The starting design is a 77-residue minibinder that lays one of its β-strands alongside a strand of bacterial S-adenosylmethionine decarboxylase proenzyme. Every structure and outcome described here is a prediction, and none rests on a binding measurement.

Target sequence: MAETNRLSVIAAPDPRPPAHGYEGHPRHADRTTPLAIPPKTPFPANDGRLDHFIQRDGILFAGTHLIVDLWHASNLDDLPLVEQALRDAAGRAGATLLNIDLHHFSPNGGISGVAVLAESHISIHTWPEVSYAAVDVFMCGGAQPHKAIEVLKGAFLPGVVTLAEHKRGVVL

Starting binder sequence: HPPDAVDEDDVVLAFEEGPFAVFLTKDGRIVVSLKGREGTPLASPDIDDPTSSFIVWYGDEEITSDAVKAEIRRLLQ

Here is the predicted structure of the unmutated complex.
């Protein structure tokens, strides 16, 4: 466990002064450059049209967008399984499913489609030939999109999962 | 994919966490990869962007943007 403290990249030649990155460097990259994000606590009074927006950590935004890559995944050409995974993912996230539309390409050609939710959507496109799936989970309101991820992991059994989260519709 | 590779001249800080390798670049970009596959980044957010985050799972191992940012800030003190 302690063996993993440093990488070969640190051992690679670095022309920077010895104090960079570890100690003695009083200022890492100057992150105070003028693109400073203005404070977002609390917003001016609004006319009520933003009441359904999410407020977290001083940020008011419309929805949470999870961009998910499933690598070394299985079951990617199994249409009934993919449909059930999307239904279960929506349910686990507390979203209301309105419709699912999936297209199964030729055998072993993958599946593309979308679950339409009252809260927005879950979309998927699979590449069984390279064991990869791309999933979007976008949800507004009180839904909990991160809970969908455990369903996707259980359904597709990926070896590596990457998740990027973006707040969408940020109000200043 | 070459544009995603970390340029050694741009690295300010690097560390390992479990199976993951983490780099911070001069322009504030965090790059997460698997150890031994540093040429293929798994996540590459900006350290100061409060509107985005990441999680990477490798088997049972997990690394999050919050944990990475906390460790970076500890190492830079």
């Amino acid at each position: 466990m302690a063996e993993t403290n440093r990488l070969s990249v640190i051992a690679a030649p670095d022309p920077r002064p010895p104090a960079h990155g570890y100690e003695g460097h009083p200022r890492h990259a100057d992150r105070t450059t003028p693109l400073a994000i203005p404070p977002k606590t609390p917003f001016p009074a609004n006319d009520g049209r933003l009441d359904h927006f999410i407020q977290r950590d001083g940020i008011l935004f419309a929805g949470t967008h999870l961009i998910v890559d499933l690598w070394h995944a299985s079951n990617l050409d199994d249409l009934p399984l993919v449909e059930q995974a999307l239904r279960d993912a929506a349910g686990r996230a507390g979203a209301t499913l309105l419709n699912i539309d999936l297209h199964h390409f030729s055998p072993n050609g993958g599946i593309s489609g979308v679950a339409v939710l009252a809260e927005s959507h879950i979309s998927i496109h699979t590449w069984p030939e390279v064991s990869y799936a791309a999933v979007d989970v976008f949800m507004c309101g009180g839904a909990q999109p991160h809970k969908a991820i455990e369903v996707l992991k259980g359904a597709f059994l990926p070896g590596v999962v990457t998740l990027a989260e973006h707040k969408r519709g940020v109000v200043l | 994919h070459p544009p995603d590779a970390v340029d050694e001249d741009d690295v300010v800080l690097a560390f390992e966490e479990g199976p993951f390798a983490v780099f911070l670049t001069k322009d504030g970009r965090i790059v997460v990869s698997l150890k031994g596959r540093e040429g293929t980044p798994l996540a590459s957010p900006d350290i100061d962007d409060p509107t985005s985050s990441f999680i990477v799972w490798y088997g049972d191992e997990e690394i999050t943007s919050d944990a990475v940012k906390a460790e970076i800030r500890r190492l830079l003190q």

The binder's fifth strand and its flanking loops form a ladder of backbone hydrogen bonds, pairing T51, S53, I55, W57 and G59 with target K167, E165, L163, V161 and G159, respectively. Binder S53 makes a further hydrogen bond to target E165, and binder W57 lies against the target's I149, V161 and L163. Binder L42, V56 and Y58 cover target V160 and T162, while binder P50 and T51 meet target I59 and V170. Away from the ladder, binder E16 and F23 touch target R6 and L7.

Each trial makes substitutions in the parent sequence, the best design up to that point, and is judged against it.

## Trial 1: P2→N/G28→R

The P2→N/G28→R variant of the binder is predicted to gain affinity, and it becomes the parent sequence. Neither position, one in the N-terminal loop and the other in the third strand, makes lasting contact with the target before or after. The binder adopts a different pose, so the benefit may be indirect, but the contacts do not explain it.

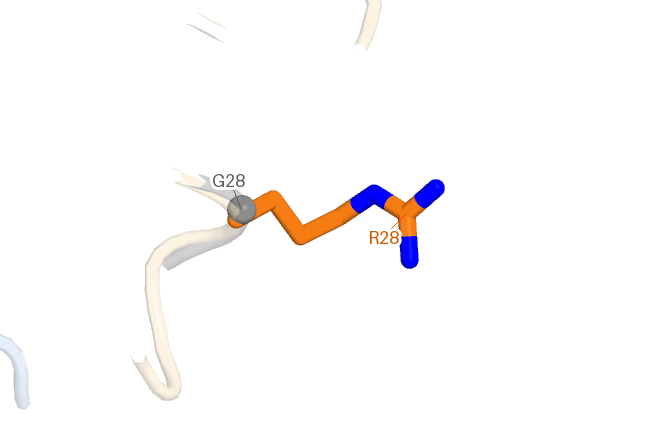
G28→R, with the earlier binder overlaid on the new pose, the old residue in gray and the new in orange; target residues, blue in these close-ups, are too distant to appear. Throughout, dashed lines are the polar contacts of just the one model drawn; the text counts only contacts that most of the models share.

## Trial 2: I55→L/W57→V

Relative to the parent sequence, I55→L/W57→V seems in the model to strongly disfavor complex formation, and it is discarded. Both positions keep their backbone hydrogen bonds in a changed pose, but valine loses the packing that tryptophan made against target I149, V161 and L163. A small side chain probably cannot span this hydrophobic patch between helix and strand, although the leucine at binder position 55 may share responsibility.

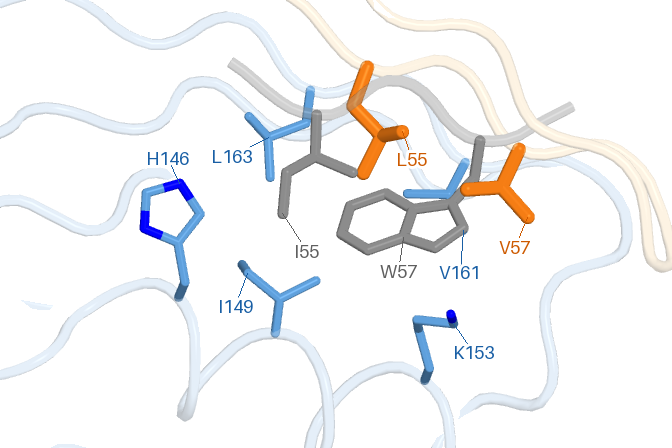
I55→L and W57→V beside target H146, I149, K153, V161 and L163.

## Trial 3: D10→E/F54→Q

What D10→E/F54→Q does to predicted binding is weaken it, so the parent sequence stands. Binder position 10 stays clear of the target. F54 only grazes target L163, whereas the glutamine rests on target A164, and a shift in pose brings binder S52 against target H166. Added contacts thus bring no net benefit. Phenylalanine may help support the binder's own strand, though that is an inference.

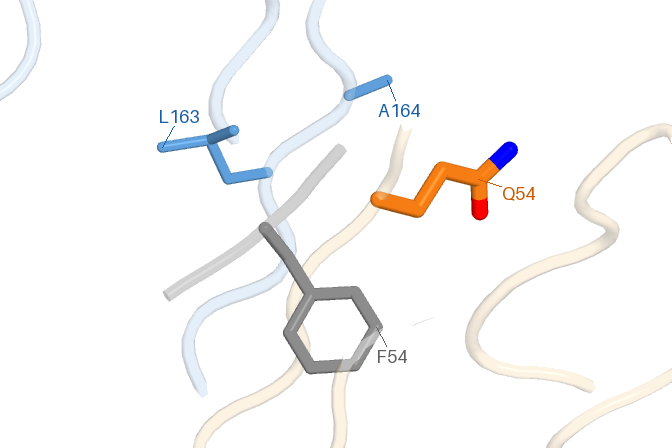
F54→Q near target L163 and A164.

## Trial 4: D10→A/D27→N/S53→P

The computed affinity of the D10→A/D27→N/S53→P variant comes out far behind that of the parent sequence, which is retained. Of the three binder positions, only 53 touches the target. In a different pose, proline keeps a backbone hydrogen bond to target E165 and packs against it, but serine's additional hydrogen bond is gone. Proline has no amide hydrogen and restricts the backbone, which makes it a plausible source of strain in a pairing strand.

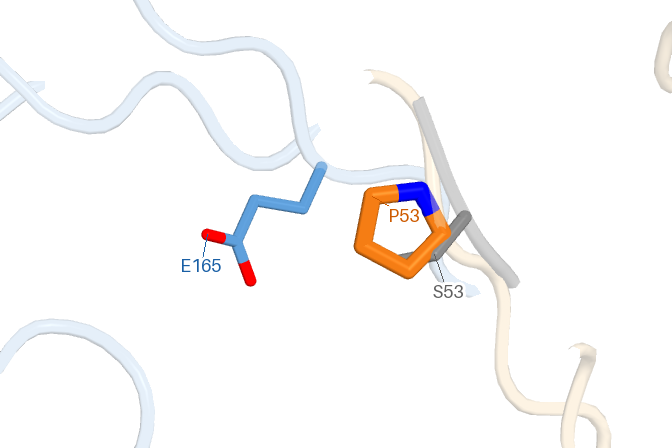
S53→P at target E165, with the earlier binder overlaid on the new pose.

## Trial 5: S53→K/I55→E

The S53→K/I55→E variant is predicted to lose much of its affinity and is not carried forward. Both backbone pairings survive, but the lysine merely leans on target E165, forming no salt bridge despite their opposite charges. The glutamate puts a charge beside the hydrophobic target L163, and as the pose shifts, binder W57 loses its contact with target I149. Either substitution could be disturbing the neighboring packing.

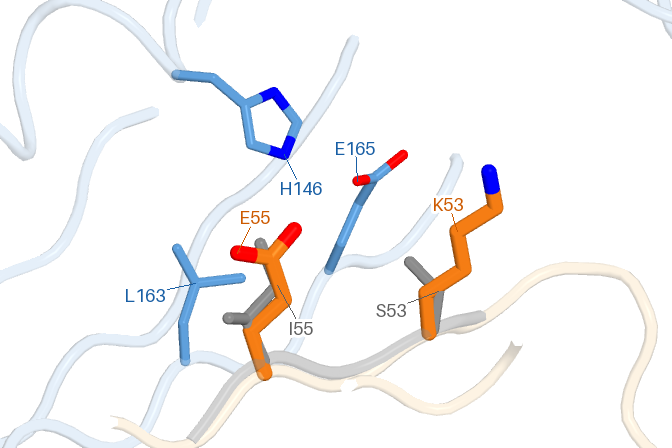
S53→K and I55→E with target H146, L163 and E165.

## Trial 6: A5→P/G39→E/T40→N

In the prediction, A5→P/G39→E/T40→N seems to leave complex formation essentially unaffected, and the parent sequence stays. All three positions lie in binder loops, and neither the old nor the new residues engage the target steadily, although the pose differs.

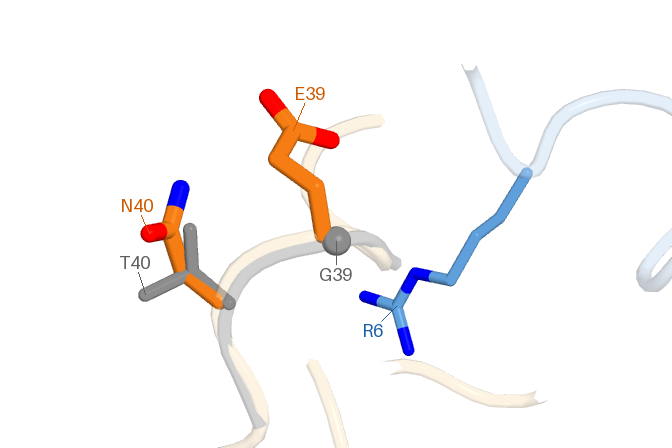
G39→E and T40→N near target R6, with the earlier binder overlaid on the new pose.

## Trial 7: E17→Q/T40→N/D46→N

E17→Q/T40→N/D46→N leaves modelled binding about as it is and is not adopted. The substitutions remove negative charges from the binder's first and fourth strands and alter one loop residue. The pose shifts, but none of these positions has a persistent target contact in either design, which fits the neutral result.

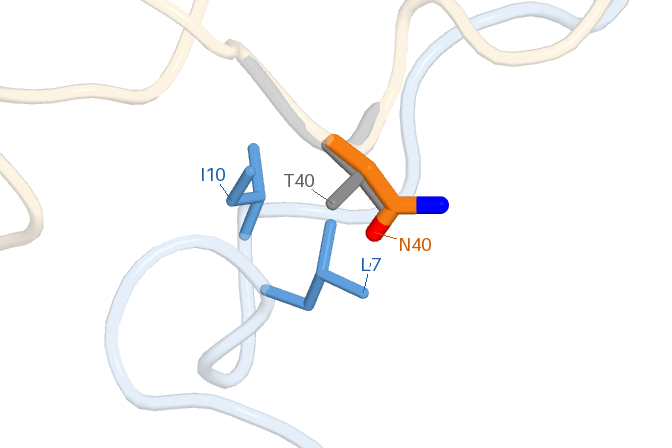
T40→N near target L7 and I10, with the earlier binder overlaid on the new pose.

## Trial 8: H1→D/D27→N/I55→T

Set against the parent sequence, the predicted affinity of H1→D/D27→N/I55→T comes out behind, and the variant is dropped. Binder positions 1 and 27 remain away from the target. In a new pose, threonine preserves the backbone bond to target L163 and also packs against that residue. It has isoleucine's strand-friendly β-branching but is smaller and polar, so it may be a poorer neighbor for leucine despite the contact.

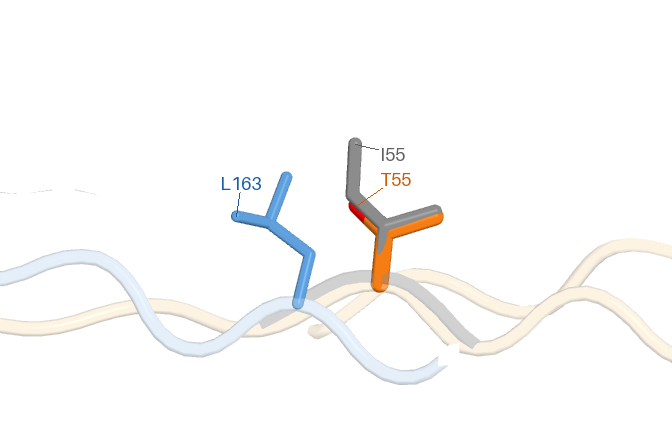
I55→T beside target L163, with the earlier binder overlaid on the new pose.

## Trial 9: P3→D/V56→I

The P3→D/V56→I variant is expected to keep roughly the same affinity, leaving the parent sequence in place. Binder position 3 makes no stable contact, and isoleucine at 56 sits on target T162 just as valine does, with some shift in pose. Both side chains are hydrophobic and β-branched, and the extra carbon appears to be accommodated without adding anything.

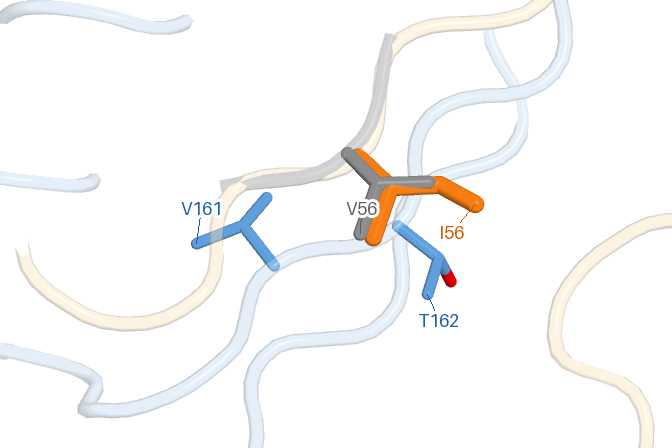
V56→I next to target V161 and T162.

## Trial 10: R29→F/L42→N/S53→K

R29→F/L42→N/S53→K seems, by computation, to disfavor complex formation severely, and it is set aside. The variant cannot be placed reliably on the target, so its contacts are unknown. In the parent sequence, R29 is off the interface, L42 rests on target T162, and S53 hydrogen-bonds to target E165. Lysine at 53 has now accompanied two large losses, but neither trial tests it alone.

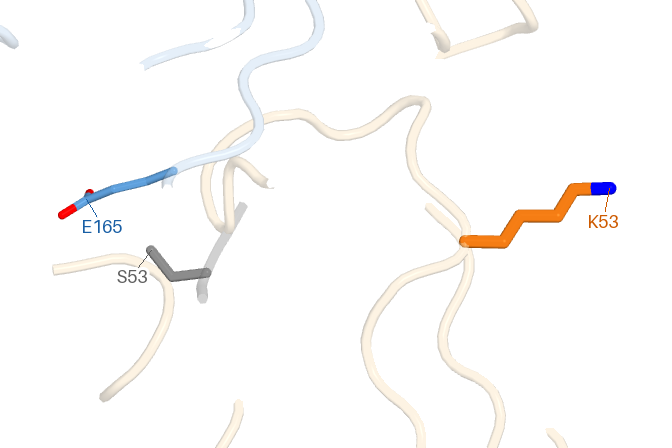
S53→K near target E165, with the variant overlaid on the earlier design's pose.

## Trial 11: D7→W/L42→N/W57→L

The predicted effect of D7→W/L42→N/W57→L is to weaken binding greatly, so the parent sequence is kept. The pose changes, and the tryptophan at binder position 7 finds no steady partner. Asparagine at 42 hardly reaches target T162, where leucine packed. Leucine at 57 retains its backbone bond and packing with target V161 and touches target K153, but gives up I149 and L163. As with valine, hydrophobicity without tryptophan's broad ring seems insufficient, though the loss at position 42 may also count.

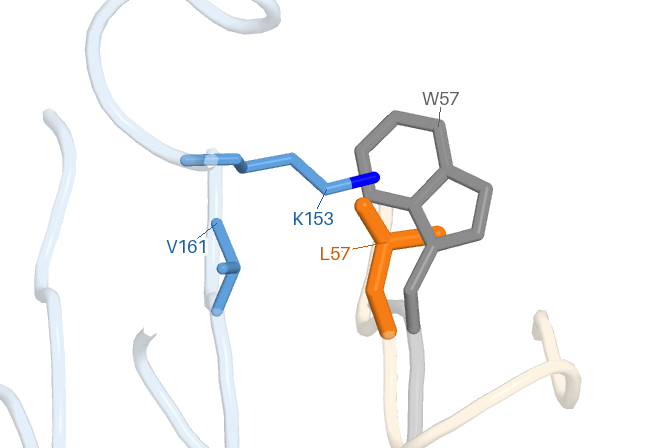
W57→L with target K153 and V161, the earlier binder overlaid on the new pose.

## Trial 12: D7→N/S53→A/Y58→M

The modelled affinity of D7→N/S53→A/Y58→M comes out about even with the parent sequence, which it does not replace. The pose differs, and binder position 7 remains out of contact. Alanine at 53 keeps the backbone pairing with target E165 and exchanges the extra hydrogen bond for packing. Methionine at 58 only brushes target G159 and V160, where tyrosine lay against V160. Both original side chains therefore look dispensable, and small size with an ordinary backbone may matter more at 53 than a hydroxyl group.

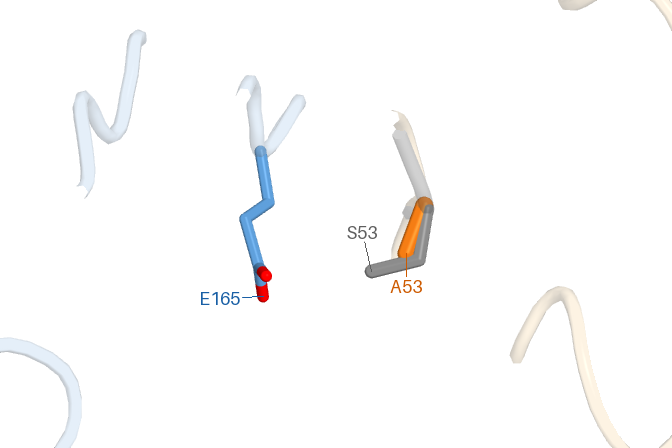
S53→A at target E165, with the earlier binder overlaid on the new pose.

## Trial 13: G39→E/T40→N/P45→V

The G39→E/T40→N/P45→V variant gains predicted affinity and becomes the parent sequence. The pose shifts, yet none of the three binder positions holds a target contact before or after. The two loop substitutions were neutral alongside A5→P, which points tentatively to P45→V or its combination with them. Valine suits a β-sheet better than proline and may steady the binder's fourth strand, which also carries L42.

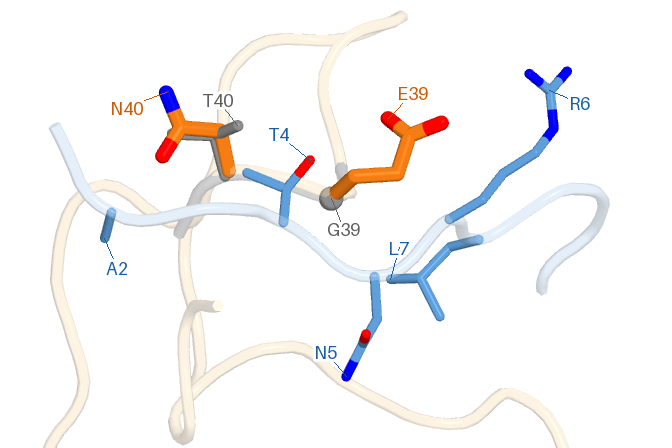
G39→E and T40→N near target A2, T4, N5, R6 and L7, with the earlier binder overlaid on the new pose.

## Trial 14: H1→V/P50→N/I55→M

Relative to the new parent sequence, H1→V/P50→N/I55→M appears to strongly disfavor the modelled complex and is not retained. The pose changes, with binder position 1 still off the interface. Replacing P50 trades packing on target I59 for a hydrogen bond to target H166 involving the backbone. Methionine at 55 stays paired with target L163 but lacks the packing that isoleucine makes there in this parent. Two nonpolar contacts are lost, and the new polar one apparently does not compensate.

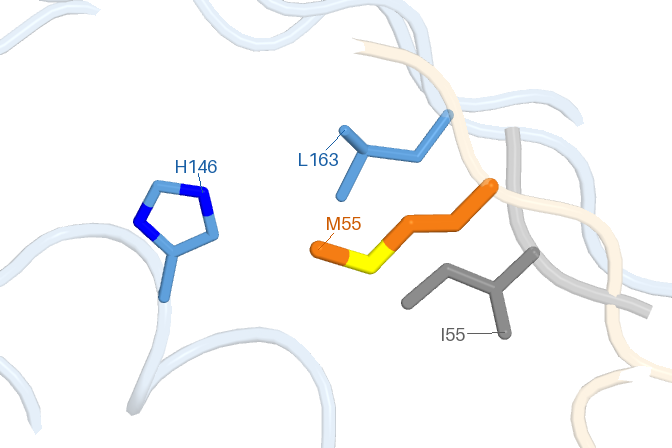
I55→M near target H146 and L163, with the earlier binder overlaid on the new pose.

## Trial 15: H1→S/S52→T/V68→A

H1→S/S52→T/V68→A leaves predicted binding much as it is, and the parent sequence holds. Binder positions 1 and 68, the latter in the helix, make no sustained target contact. Binder S52 hydrogen-bonds to target H166, whereas threonine, in a different pose, packs against it. Either kind of contact seems acceptable here.

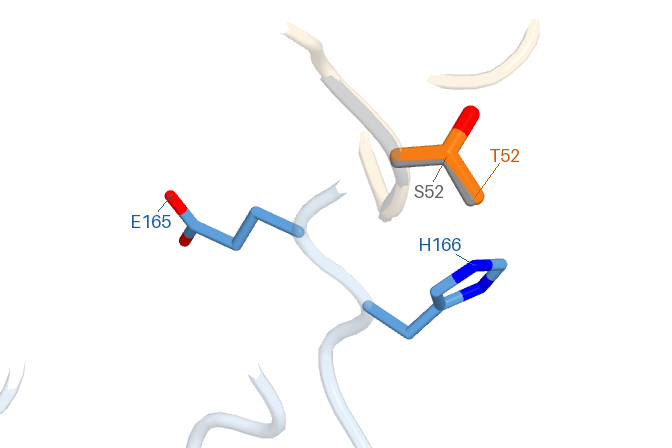
S52→T beside target E165 and H166, with the earlier binder overlaid on the new pose.

## Trial 16: H1→S/A5→P/E8→P

The computed affinity of H1→S/A5→P/E8→P comes out level with the parent sequence, so these substitutions are not kept. In a shifted pose, the serine makes a glancing contact with target D69, and the prolines make no steady contact. The binder's N-terminal loop appears to tolerate proline, probably because it takes no part in the strand pairing.

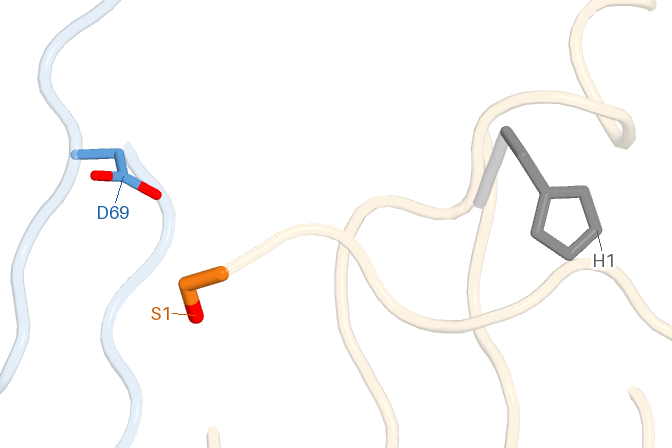
H1→S near target D69, with the earlier binder overlaid on the new pose.

## The resulting design and what the target favors

The best design overall comes from trial 13 and carries P2→N/G28→R/G39→E/T40→N/P45→V. It is predicted to bind far better than the starting design, with a confidently modelled interface, although none of its substituted residues contacts the target steadily.

Final binder sequence: HNPDAVDEDDVVLAFEEGPFAVFLTKDRRIVVSLKGREENPLASVDIDDPTSSFIVWYGDEEITSDAVKAEIRRLLQ

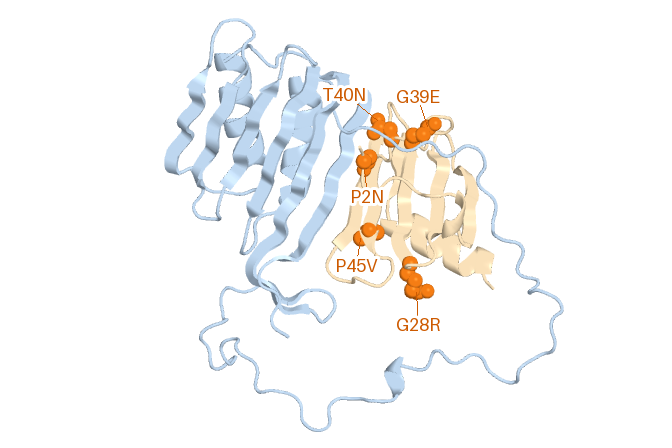
The final complex, with the target in pale blue, the binder in pale orange and side chains that differ from the start as orange spheres.

The predictions favor a binder that pairs its backbone with target G159 through K167, using positions 51, 53, 55, 57 and 59. That ladder alone seems insufficient, since its bonds persist at the substituted positions in several much poorer variants. The preferred side chains are tryptophan at 57, spanning target I149, V161 and L163, and isoleucine at 55, against target L163. Binder position 53 suits a small residue, serine or alanine. Leucine at 42 and valine or isoleucine at 56 cover target T162, proline at 50 rests on target I59, and phenylalanine is worth keeping at 54. Binder positions 52 and 58 appear more permissive.

The predictions argue against shrinking binder W57, replacing I55, placing proline or lysine at 53, or putting asparagine at 42 or 50, with the caveat that each was tested alongside other substitutions. Both predicted gains arise away from the contact surface, which favors preserving the pairing strand and its hydrophobic side chains while varying the scaffold around them.